Let's begin with a tyrosine. It sits in a loop on the surface of an acylphosphatase from Methylococcaceae, the target here, and a surprising share of the modelled interface gathers around it. Acylphosphatases are small enzymes that hydrolyse acyl phosphates. The sequence shown may be only one domain of the protein.

Target: MNTIHIIVSGRVQGVYFRAHTKKQAIKQGITGFVSNKKDGSVEIVACANQQSLDSFVSWCNKGPLLAKVSNVLVNDHSITESFTQFEIR

The binder was a 77-residue helical minibinder.

Starting binder: MSVAERLRRSMFPDGDDYFELLDALANSPNPLDRRIAKSFREMVRRLEAVAKRLSDEEFRAFSDREHRRIERLFDEQ

Co-folded model of the target and the binder:
């Protein structure tokens, strides 16, 4: 089990990105959260096994149909916060 | 606050929980709620059909008009 921090850039706010992220995360057994950042990007913290995280990051590069994703930045997340669900913050 | 009012408040910026809110509206005994859910889903399909073809500015303008059309349904109560 691992936790990653994802920043998604592009036309990603105002396109229901967060709702689609939650739907995808639940489908893939991911816990964590998604939030809109003030700079126009979307922030995701995702916790799951590595296979699920790899698949989820692949989805983030595409995003929902309304979005135009230009960049996905992934880092290991050192915070040991425990998540029991996936939330929109 | 009603499910419908939660959806209305979340349209700008993009809605939290809109899948769950639309499912709840679609199953509501209130026919206006069901109409809102149907109209919202149809709007999303229209937005998806043009999202890649329009510039960001054109898309925002179209999306704003579409969301205002849905917002007027809330005023029919």
């Amino acid at each position: 089990m691992n936790t990653i921090h994802i920043i998604v850039s592009g036309r990603v706010q105002g396109v229901y990105f967060r709702a689609h992220t939650k739907k995808q995360a639940i489908k893939q057994g991911i816990t964590g959260f998604v939030s809109n950042k003030k700079d126009g990007s979307v922030e995701i913290v995702a916790c799951a096994n590595q296979q699920s995280l790899d698949s989820f990051v692949s989805w983030c590069n595409k995003g929902p149909l309304l979005a135009k994703v230009s960049n996905v930045l992934v880092n290991d997340h050192s915070i040991t916060e425990s998540f029991t669900q996936f939330e929109i913050r | 606050m009603s499910v419908a009012e939660r959806l209305r408040r979340s349209m700008f910026p993009d809605g939290d929980d809109y899948f769950e809110l639309l499912d709840a509206l679609a199953n509501s005994p209130n026919p206006l709620d069901r109409r809102i859910a149907k109209s919202f889903r149809e709007m999303v399909r229209r937005l998806e059909a043009v999202a890649k073809r329009l510039s960001d500015e054109e898309f925002r303008a179209f999306s704003d008009r579409e969301h205002r059309r849905i917002e007027r349904l809330f005023d029919e109560q």

The tyrosine is the target's Tyr16. In the starting model, the binder's Asp14, Tyr18, Phe40 and His67 all touched it. Around it lay basic residues of the target, Arg11, Arg18, Lys22, Lys23 and Lys68, and a greasy patch, Leu65 and Leu66. Every structure and every verdict below was computed from modelled complexes; nothing was measured. Each mutant carried two swaps and was compared with the incumbent, the best design so far.

## Mutant 1: Glu20→Tyr, Ser55→Tyr

We swapped Glu20, on the binder's second helix, and Ser55, in a loop, each for tyrosine. The modelled interaction got much weaker, and the incumbent stayed. Glu20 had only grazed the target's Lys22, and Ser55 had only grazed Arg11. The mutant had no reliable modelled pose, so its new contacts are unknown. Contacts that slight don't explain so large a loss.

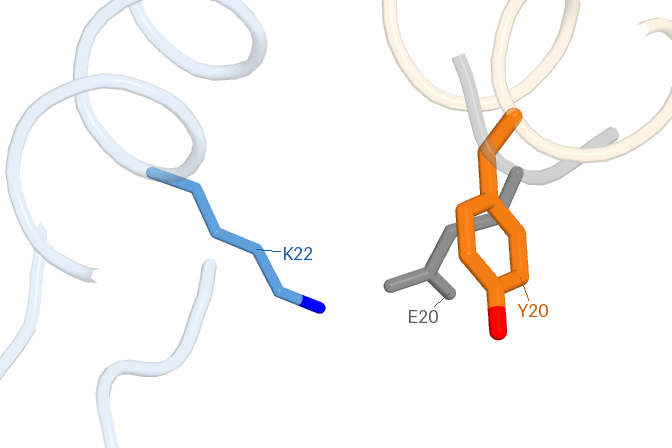
Glu20→Tyr laid onto the earlier design's pose, with the old side chain gray, the new one orange and the target's Lys22 blue. The close-ups each come from a single predicted structure, whose polar contacts are dashed; some don't hold up in repeat predictions, and the text doesn't count them.

## Mutant 2: Tyr18→Leu, Glu20→Asp

Both swaps sat on helix 2. Together they were predicted to weaken binding, so neither was kept. The binder's Tyr18 had lain against the target's Tyr16 and Ala19 and hydrogen-bonded to His20. The model gave no trustworthy placement for the mutant. Leucine is greasy but has neither ring nor hydroxyl, which may be part of the cost; Glu20→Asp, which kept the negative charge, came along and can't be separated.

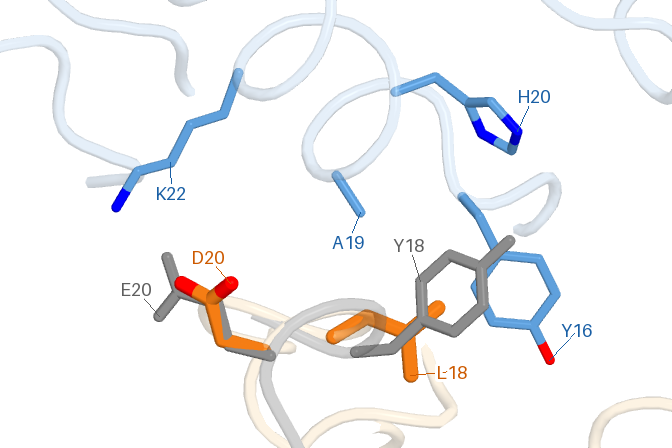
Tyr18→Leu and Glu20→Asp, with the target's Tyr16, Ala19, His20 and Lys22.

## Mutant 3: Phe40→Tyr, Glu48→Arg

Here both swaps were on helix 3. This pair was computed to be strongly unfavorable, and the incumbent held. Phe40 had packed against the target's Tyr16, while Glu48 had rested on Leu65 and Leu66. Again the mutant's pose was too uncertain to read. Arginine reversed the charge at position 48 on a site already rich in positive charge, a plausible problem, though the pair doesn't tell us which swap hurt.

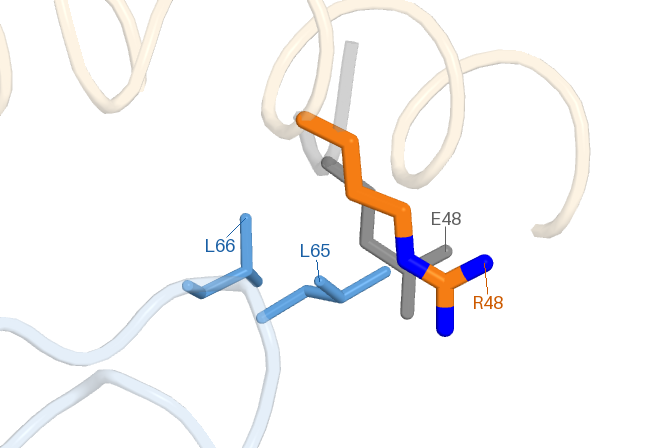
Glu48→Arg, with the target's Leu65 and Leu66.

## Mutant 4: Leu47→Glu, Glu48→Tyr

Two neighbours on helix 3 changed. By the score the mutant was inferior, and it was dropped. Yet the local contacts looked respectable: Glu47 still touched the target's Leu66 and added a hydrogen bond to Tyr16, and Tyr48 kept both leucines. Val44 also gained Tyr16. Elsewhere, the binder's Asp14 lost its packing on Gly14 and Tyr16, and Tyr18 lost its hydrogen bond to His20. That last loss may have contributed.

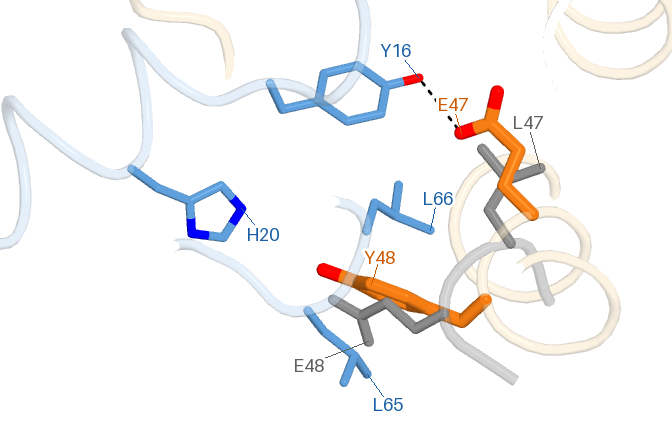
Leu47→Glu and Glu48→Tyr, with the target's Tyr16, His20, Leu65 and Leu66.

## Mutant 5: Phe12→Pro, Glu76→Arg

One swap was in a loop, the other near the binder's C-terminal end. The pair was expected to enhance affinity, and both swaps were carried forward. Phe12 had made no lasting contact; Pro12 packed on the target's Gly14 and Tyr16. Position 76 touched nothing before or after. Meanwhile Asp14 lost its packing on those same two target residues and its salt bridge with Arg18. The new nonpolar contact may have helped, but this trade doesn't settle the matter.

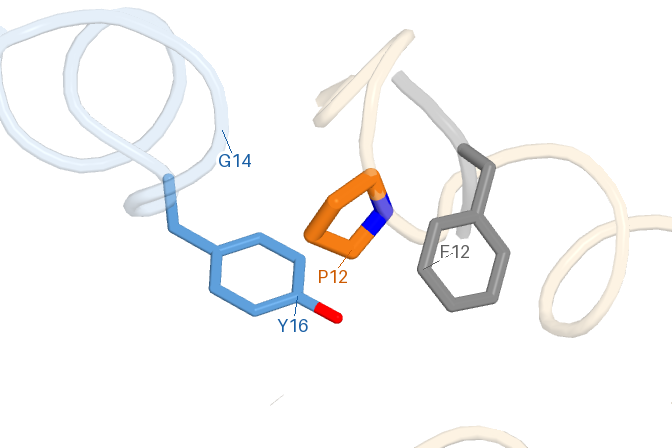
Phe12→Pro, with the target's Gly14 and Tyr16.

## Mutant 6: Phe19→Tyr, Leu54→Asp

Now helix 2 and a loop. Affinity was expected to fall sharply, and the incumbent stayed. Phe19 had packed on the target's Ala19, His20 and Lys23. Tyr19 kept the first two, added Tyr16 and hydrogen-bonded to His20, but lost Lys23. Leu54's backbone hydrogen bond to Lys68 vanished, leaving Asp54 merely close to that lysine. Ala51 lost its backbone hydrogen bond to Arg11, and Pro12 lost its contacts, while Val44 gained Tyr16. The missing backbone bonds are a reasonable suspect.

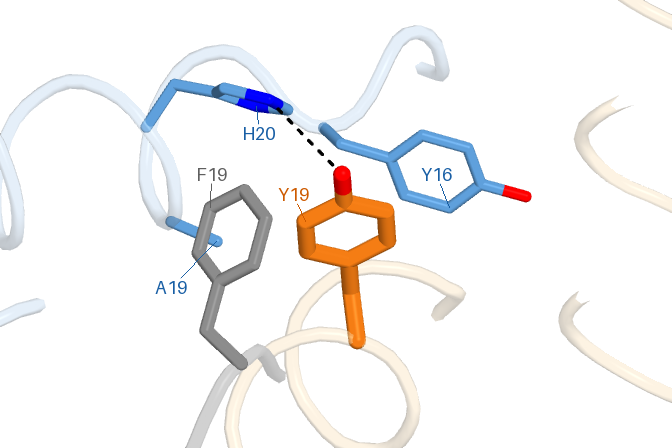
Phe19→Tyr, with the old binder laid onto the new pose and the target's Tyr16, Ala19 and His20 drawn.

## Mutant 7: Ala51→Arg, Asp56→Glu

What about the region around the target's Arg11? With these two swaps, the modelled interaction became far weaker, and neither was adopted. Ala51 had packed on Leu66 and made a backbone hydrogen bond to Arg11; Asp56 had formed salt bridges with Arg11 and Lys68. No dependable pose emerged for the mutant. Arginine put a large, charged side chain where a small nonpolar one had fitted, which may have disturbed the packing. Asp56→Glu kept its charge, but its share is unknown.

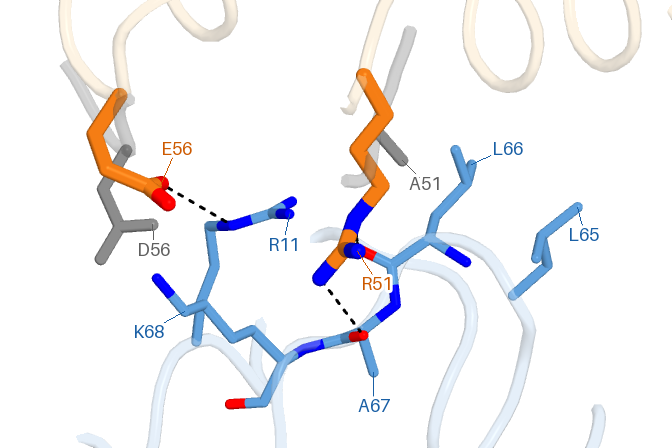
Ala51→Arg and Asp56→Glu, with the target's Arg11, Leu65, Leu66, Ala67 and Lys68.

## Mutant 8: Asp16→Tyr, Asp17→Ser

Two adjacent loop acids were replaced. That was computed to be severely unfavorable, and the incumbent survived. In the incumbent, Asp16 was salt-bridged to the target's Arg18, and Asp17 to Lys22. The replacements had no confident placement. Both swaps removed a negative charge facing a positive one, which probably mattered, although the two positions weren't tested apart.

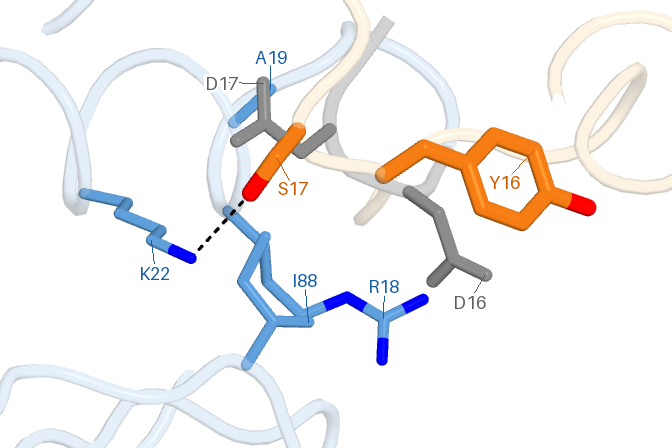
Asp16→Tyr and Asp17→Ser, with the target's Arg18, Ala19, Lys22 and Ile88.

## Mutant 9: Tyr18→Glu, Glu48→Ala

We came back to two familiar positions. Once more the score moved the wrong way, this time by a large margin, and both swaps were discarded. Tyr18 had held the target's Tyr16, Ala19 and His20; Glu18 kept only a glancing contact with Ala19. Ala48 still packed on Leu65 but let go of Leu66. Losing the aromatic ring at position 18 is a likely contributor, as it could have been with leucine, but the shorter side chain at 48 may share the blame.

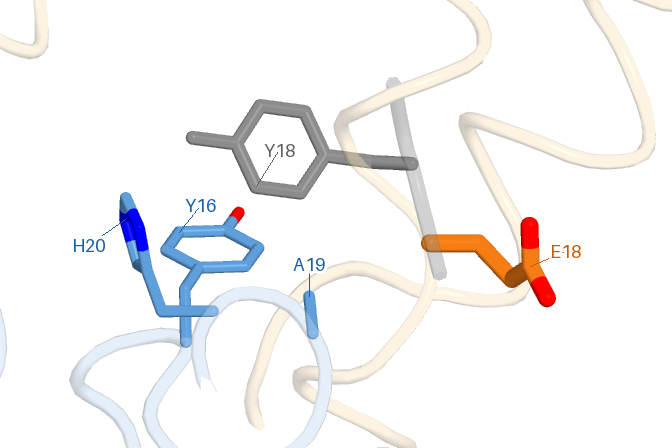
Tyr18→Glu, with the target's Tyr16, Ala19 and His20.

## Mutant 10: Phe59→Gln, Arg60→Trp

These neighbours sat on helix 4. The mutant was predicted to bind much more weakly, so the incumbent remained. Phe59 had packed on the target's Arg11 and Leu66, while Arg60 had lightly touched Arg11, Gln13 and Gly14. The new pose couldn't be trusted. Glutamine gave up a large aromatic surface, which may explain some of the loss; the effect of tryptophan at 60 can't be isolated.

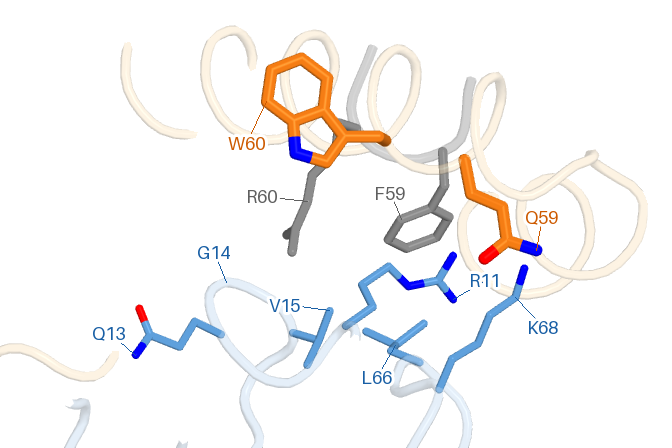
Phe59→Gln and Arg60→Trp laid onto the earlier design's pose, with the target's Arg11, Gln13, Gly14, Val15, Leu66 and Lys68.

## Mutant 11: Ala51→Gly, Phe59→Leu

These were gentler swaps on paper, since each residue stayed uncharged and nonpolar. Even so, the mutant was far inferior by the score, and nothing was kept. Ala51 and Phe59 had both packed on the target's Leu66, and both had also engaged Arg11. Without a reliable pose, we can't see what replaced those contacts. Both swaps trimmed nonpolar surface, and that is the simplest inference.

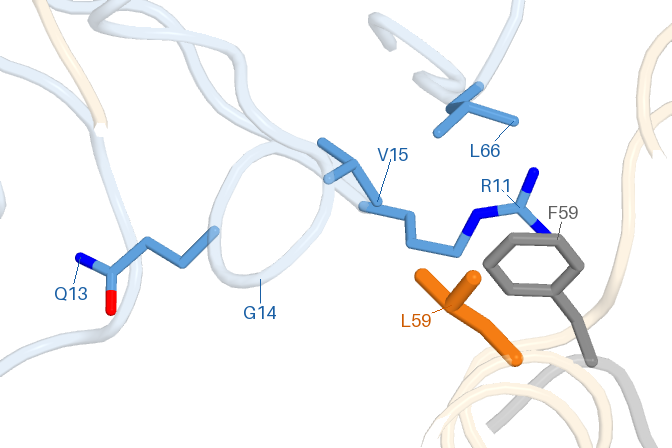
Phe59→Leu laid onto the earlier design's pose, with the target's Arg11, Gln13, Gly14, Val15 and Leu66.

## Mutant 12: Gly15→Leu, Leu47→Met

A loop glycine grew, and a helix 3 leucine became methionine. Binding was predicted to weaken, and the incumbent kept its place. Leu15 did pack on the target's Tyr16, and Met47 held on to Leu66. Asp14 gained a salt bridge with Arg18, and Phe59 gained Val15. But Pro12 lost Gly14 and Tyr16, and Asp17 lost its salt bridge with Lys22. Losing that charge pairing may have outweighed the gains.

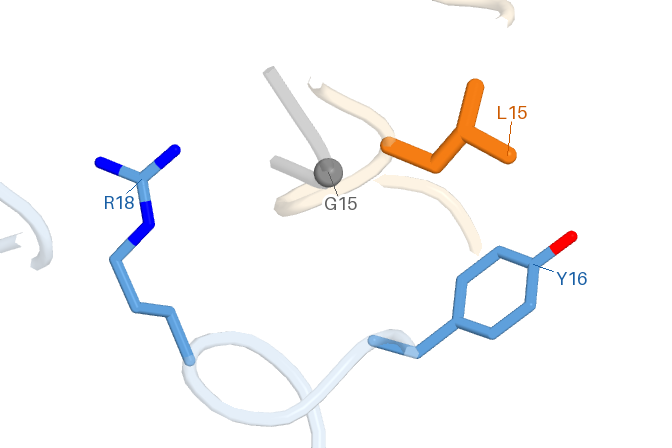
Gly15→Leu, with the target's Tyr16 and Arg18.

## Mutant 13: Val3→Pro, Pro13→Lys

One swap was on helix 1, the other in the loop facing the target. The modelled interaction got stronger, and both became part of the incumbent. Position 3 had no lasting contact in either version. Lys13 made a backbone hydrogen bond to the target's Arg18, where Pro13 had only brushed past. Asp14 packed on Tyr16 again and hydrogen-bonded to the backbones of Tyr16 and Phe17, while Pro12 lost its contacts. The added polar contacts fit the gain, but Pro3 can't be excluded.

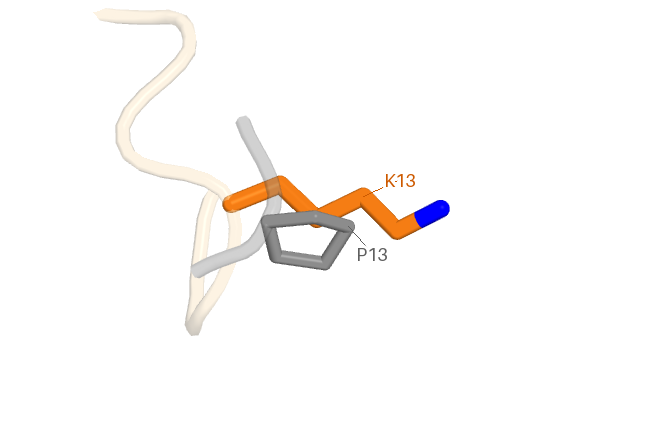
Pro13→Lys, with no target residue close enough to be drawn.

## Mutant 14: Met11→Leu, Phe19→Asp

An acid now faced the target's Lys23. The pair was expected to reduce affinity greatly, and it was rejected. Asp19 did form a salt bridge with Lys23, but the packing on Ala19 and His20 was gone. Leu11 lost a faint contact with Tyr16. Asp14 shifted its hydrogen bonds among neighbouring backbones and lost its own backbone bond to Arg18; Tyr18 lost His20. One salt bridge probably didn't repay the aromatic surface given up.

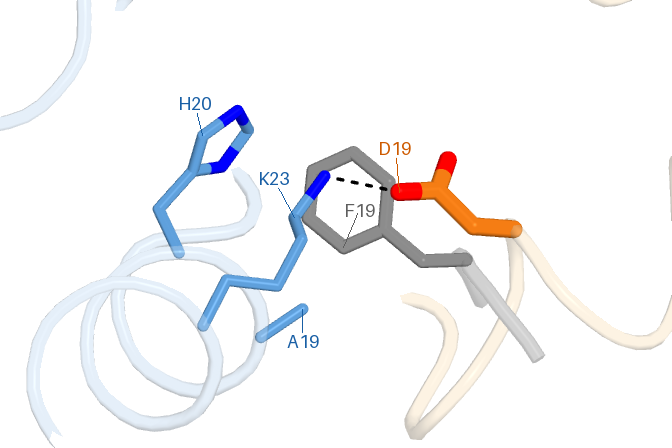
Phe19→Asp, with the target's Ala19, His20 and Lys23.

## Mutant 15: Phe40→Ile, Ala51→Asp

Both swaps were on helix 3. They left the computed binding much less favorable, and the incumbent stood. Phe40 had packed on the target's Tyr16, and Ala51 on Leu66. The pose was again unreliable. An acid near Arg11 might sound attractive, but aspartate also put a charge where a small nonpolar side chain had met a leucine. That may have hurt, as may the loss of the ring at 40.

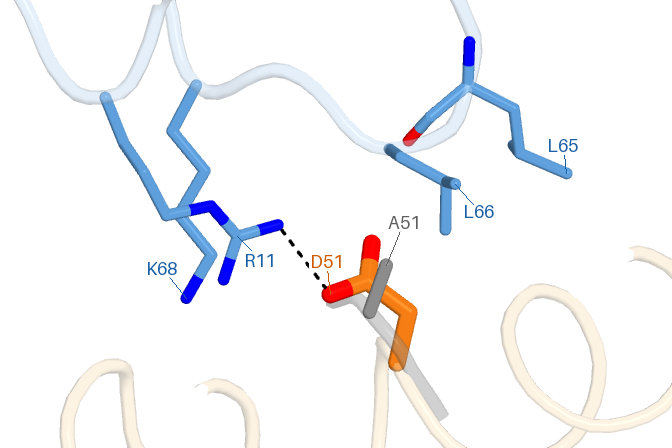
Ala51→Asp, with the target's Arg11, Leu65, Leu66 and Lys68.

## Mutant 16: Arg9→Ala, Val44→Met

One swap fell on helix 1, away from any lasting contact, and one on helix 3. This mutant was superior by the score, and both swaps were carried forward. Val44 had just grazed the target's Leu66; Met44 packed on both Leu66 and Tyr16. Asp14 exchanged a hydrogen bond to the backbone of Phe17 for one to Val15, and Glu20 lost a salt bridge with Lys22. The longer nonpolar side chain is a sensible explanation, with Arg9→Ala as an unresolved partner.

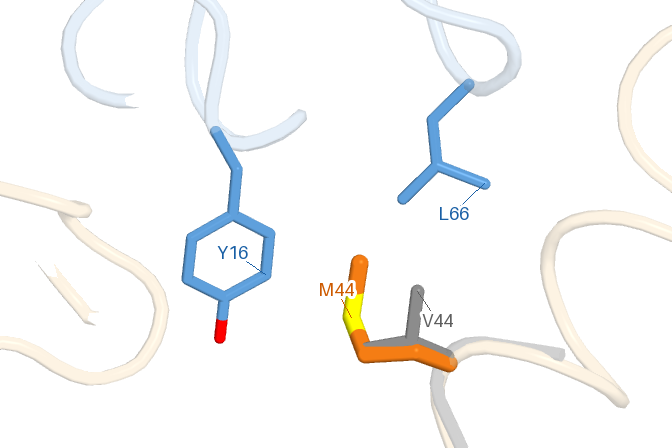
Val44→Met, with the target's Tyr16 and Leu66.

## Mutant 17: Lys52→Asp, His67→Arg

Finally, one swap each on helices 3 and 4. Binding was predicted to weaken badly, so the incumbent was left unchanged. Lys52's side chain had hydrogen-bonded to the backbone of the target's Ala67; Asp52 only skimmed Lys68. His67 had packed on and hydrogen-bonded to Tyr16; Arg67 held nothing steadily. Asp56 lost its salt bridge with Lys68, and Arg60 lost Arg11 and the backbone of Gln13. Phe59's new contact with Val15 was small consolation: the lost polar contacts probably dominated.

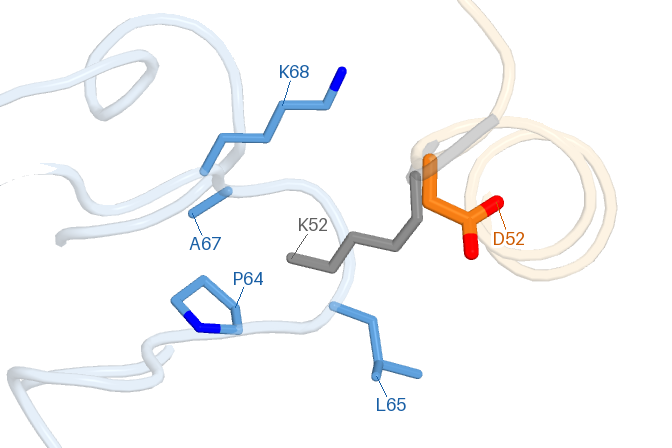
Lys52→Asp, with the target's Pro64, Leu65, Ala67 and Lys68.

## What this target wants

The overall best was mutant 16, which combined Val3→Pro, Arg9→Ala, Phe12→Pro, Pro13→Lys, Val44→Met and Glu76→Arg. It was predicted to bind far better than the starting design.

Final binder: MSPAERLRASMPKDGDDYFELLDALANSPNPLDRRIAKSFREMMRRLEAVAKRLSDEEFRAFSDREHRRIERLFDRQ

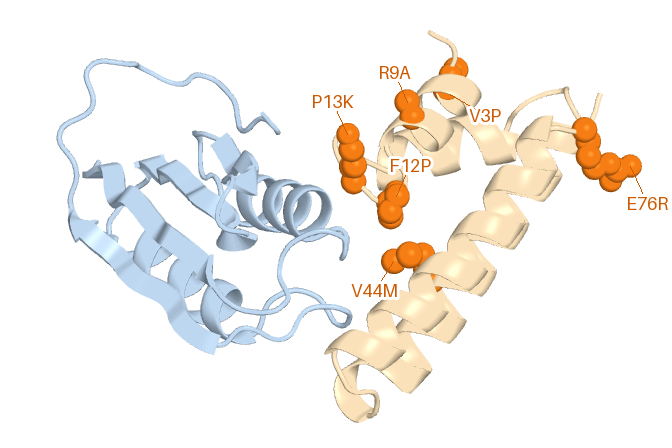
The whole final complex, with the target pale blue, the binder pale orange and the side chains that differ from the start shown as orange spheres.

So what did the predictions favor? Around the target's Tyr16, they favored aromatic residues at binder positions 18 and 40, histidine at 67 and a long nonpolar side chain at 44. Phe19 belonged beside Ala19, His20 and Lys23; neither tyrosine nor aspartate replaced it successfully.

Against Leu65 and Leu66, they favored Leu47, Glu48, a small alanine at 51 and a full aromatic ring at 59. Every replacement tried at these positions lost, even when some contacts survived.

The basic residues called for acids: Asp14 and Asp17 toward Arg18 and Lys22, and Asp56 toward Arg11 and Lys68. Asp14 itself was never swapped, so its value is inferred from contacts alone. Lys52 and Arg60 added hydrogen bonds to the target's backbone, and the loop at 13 and 54 contributed backbone bonds of its own.

What to avoid, then, is stripping acids from the basic rim, trading aromatic packing for a lone charge, or crowding position 51. Keep one doubt in view: swaps always came in pairs, so these are leanings, not isolated effects. The benefit of the changes at 3, 9 and 76, which made no lasting contact, remains unexplained.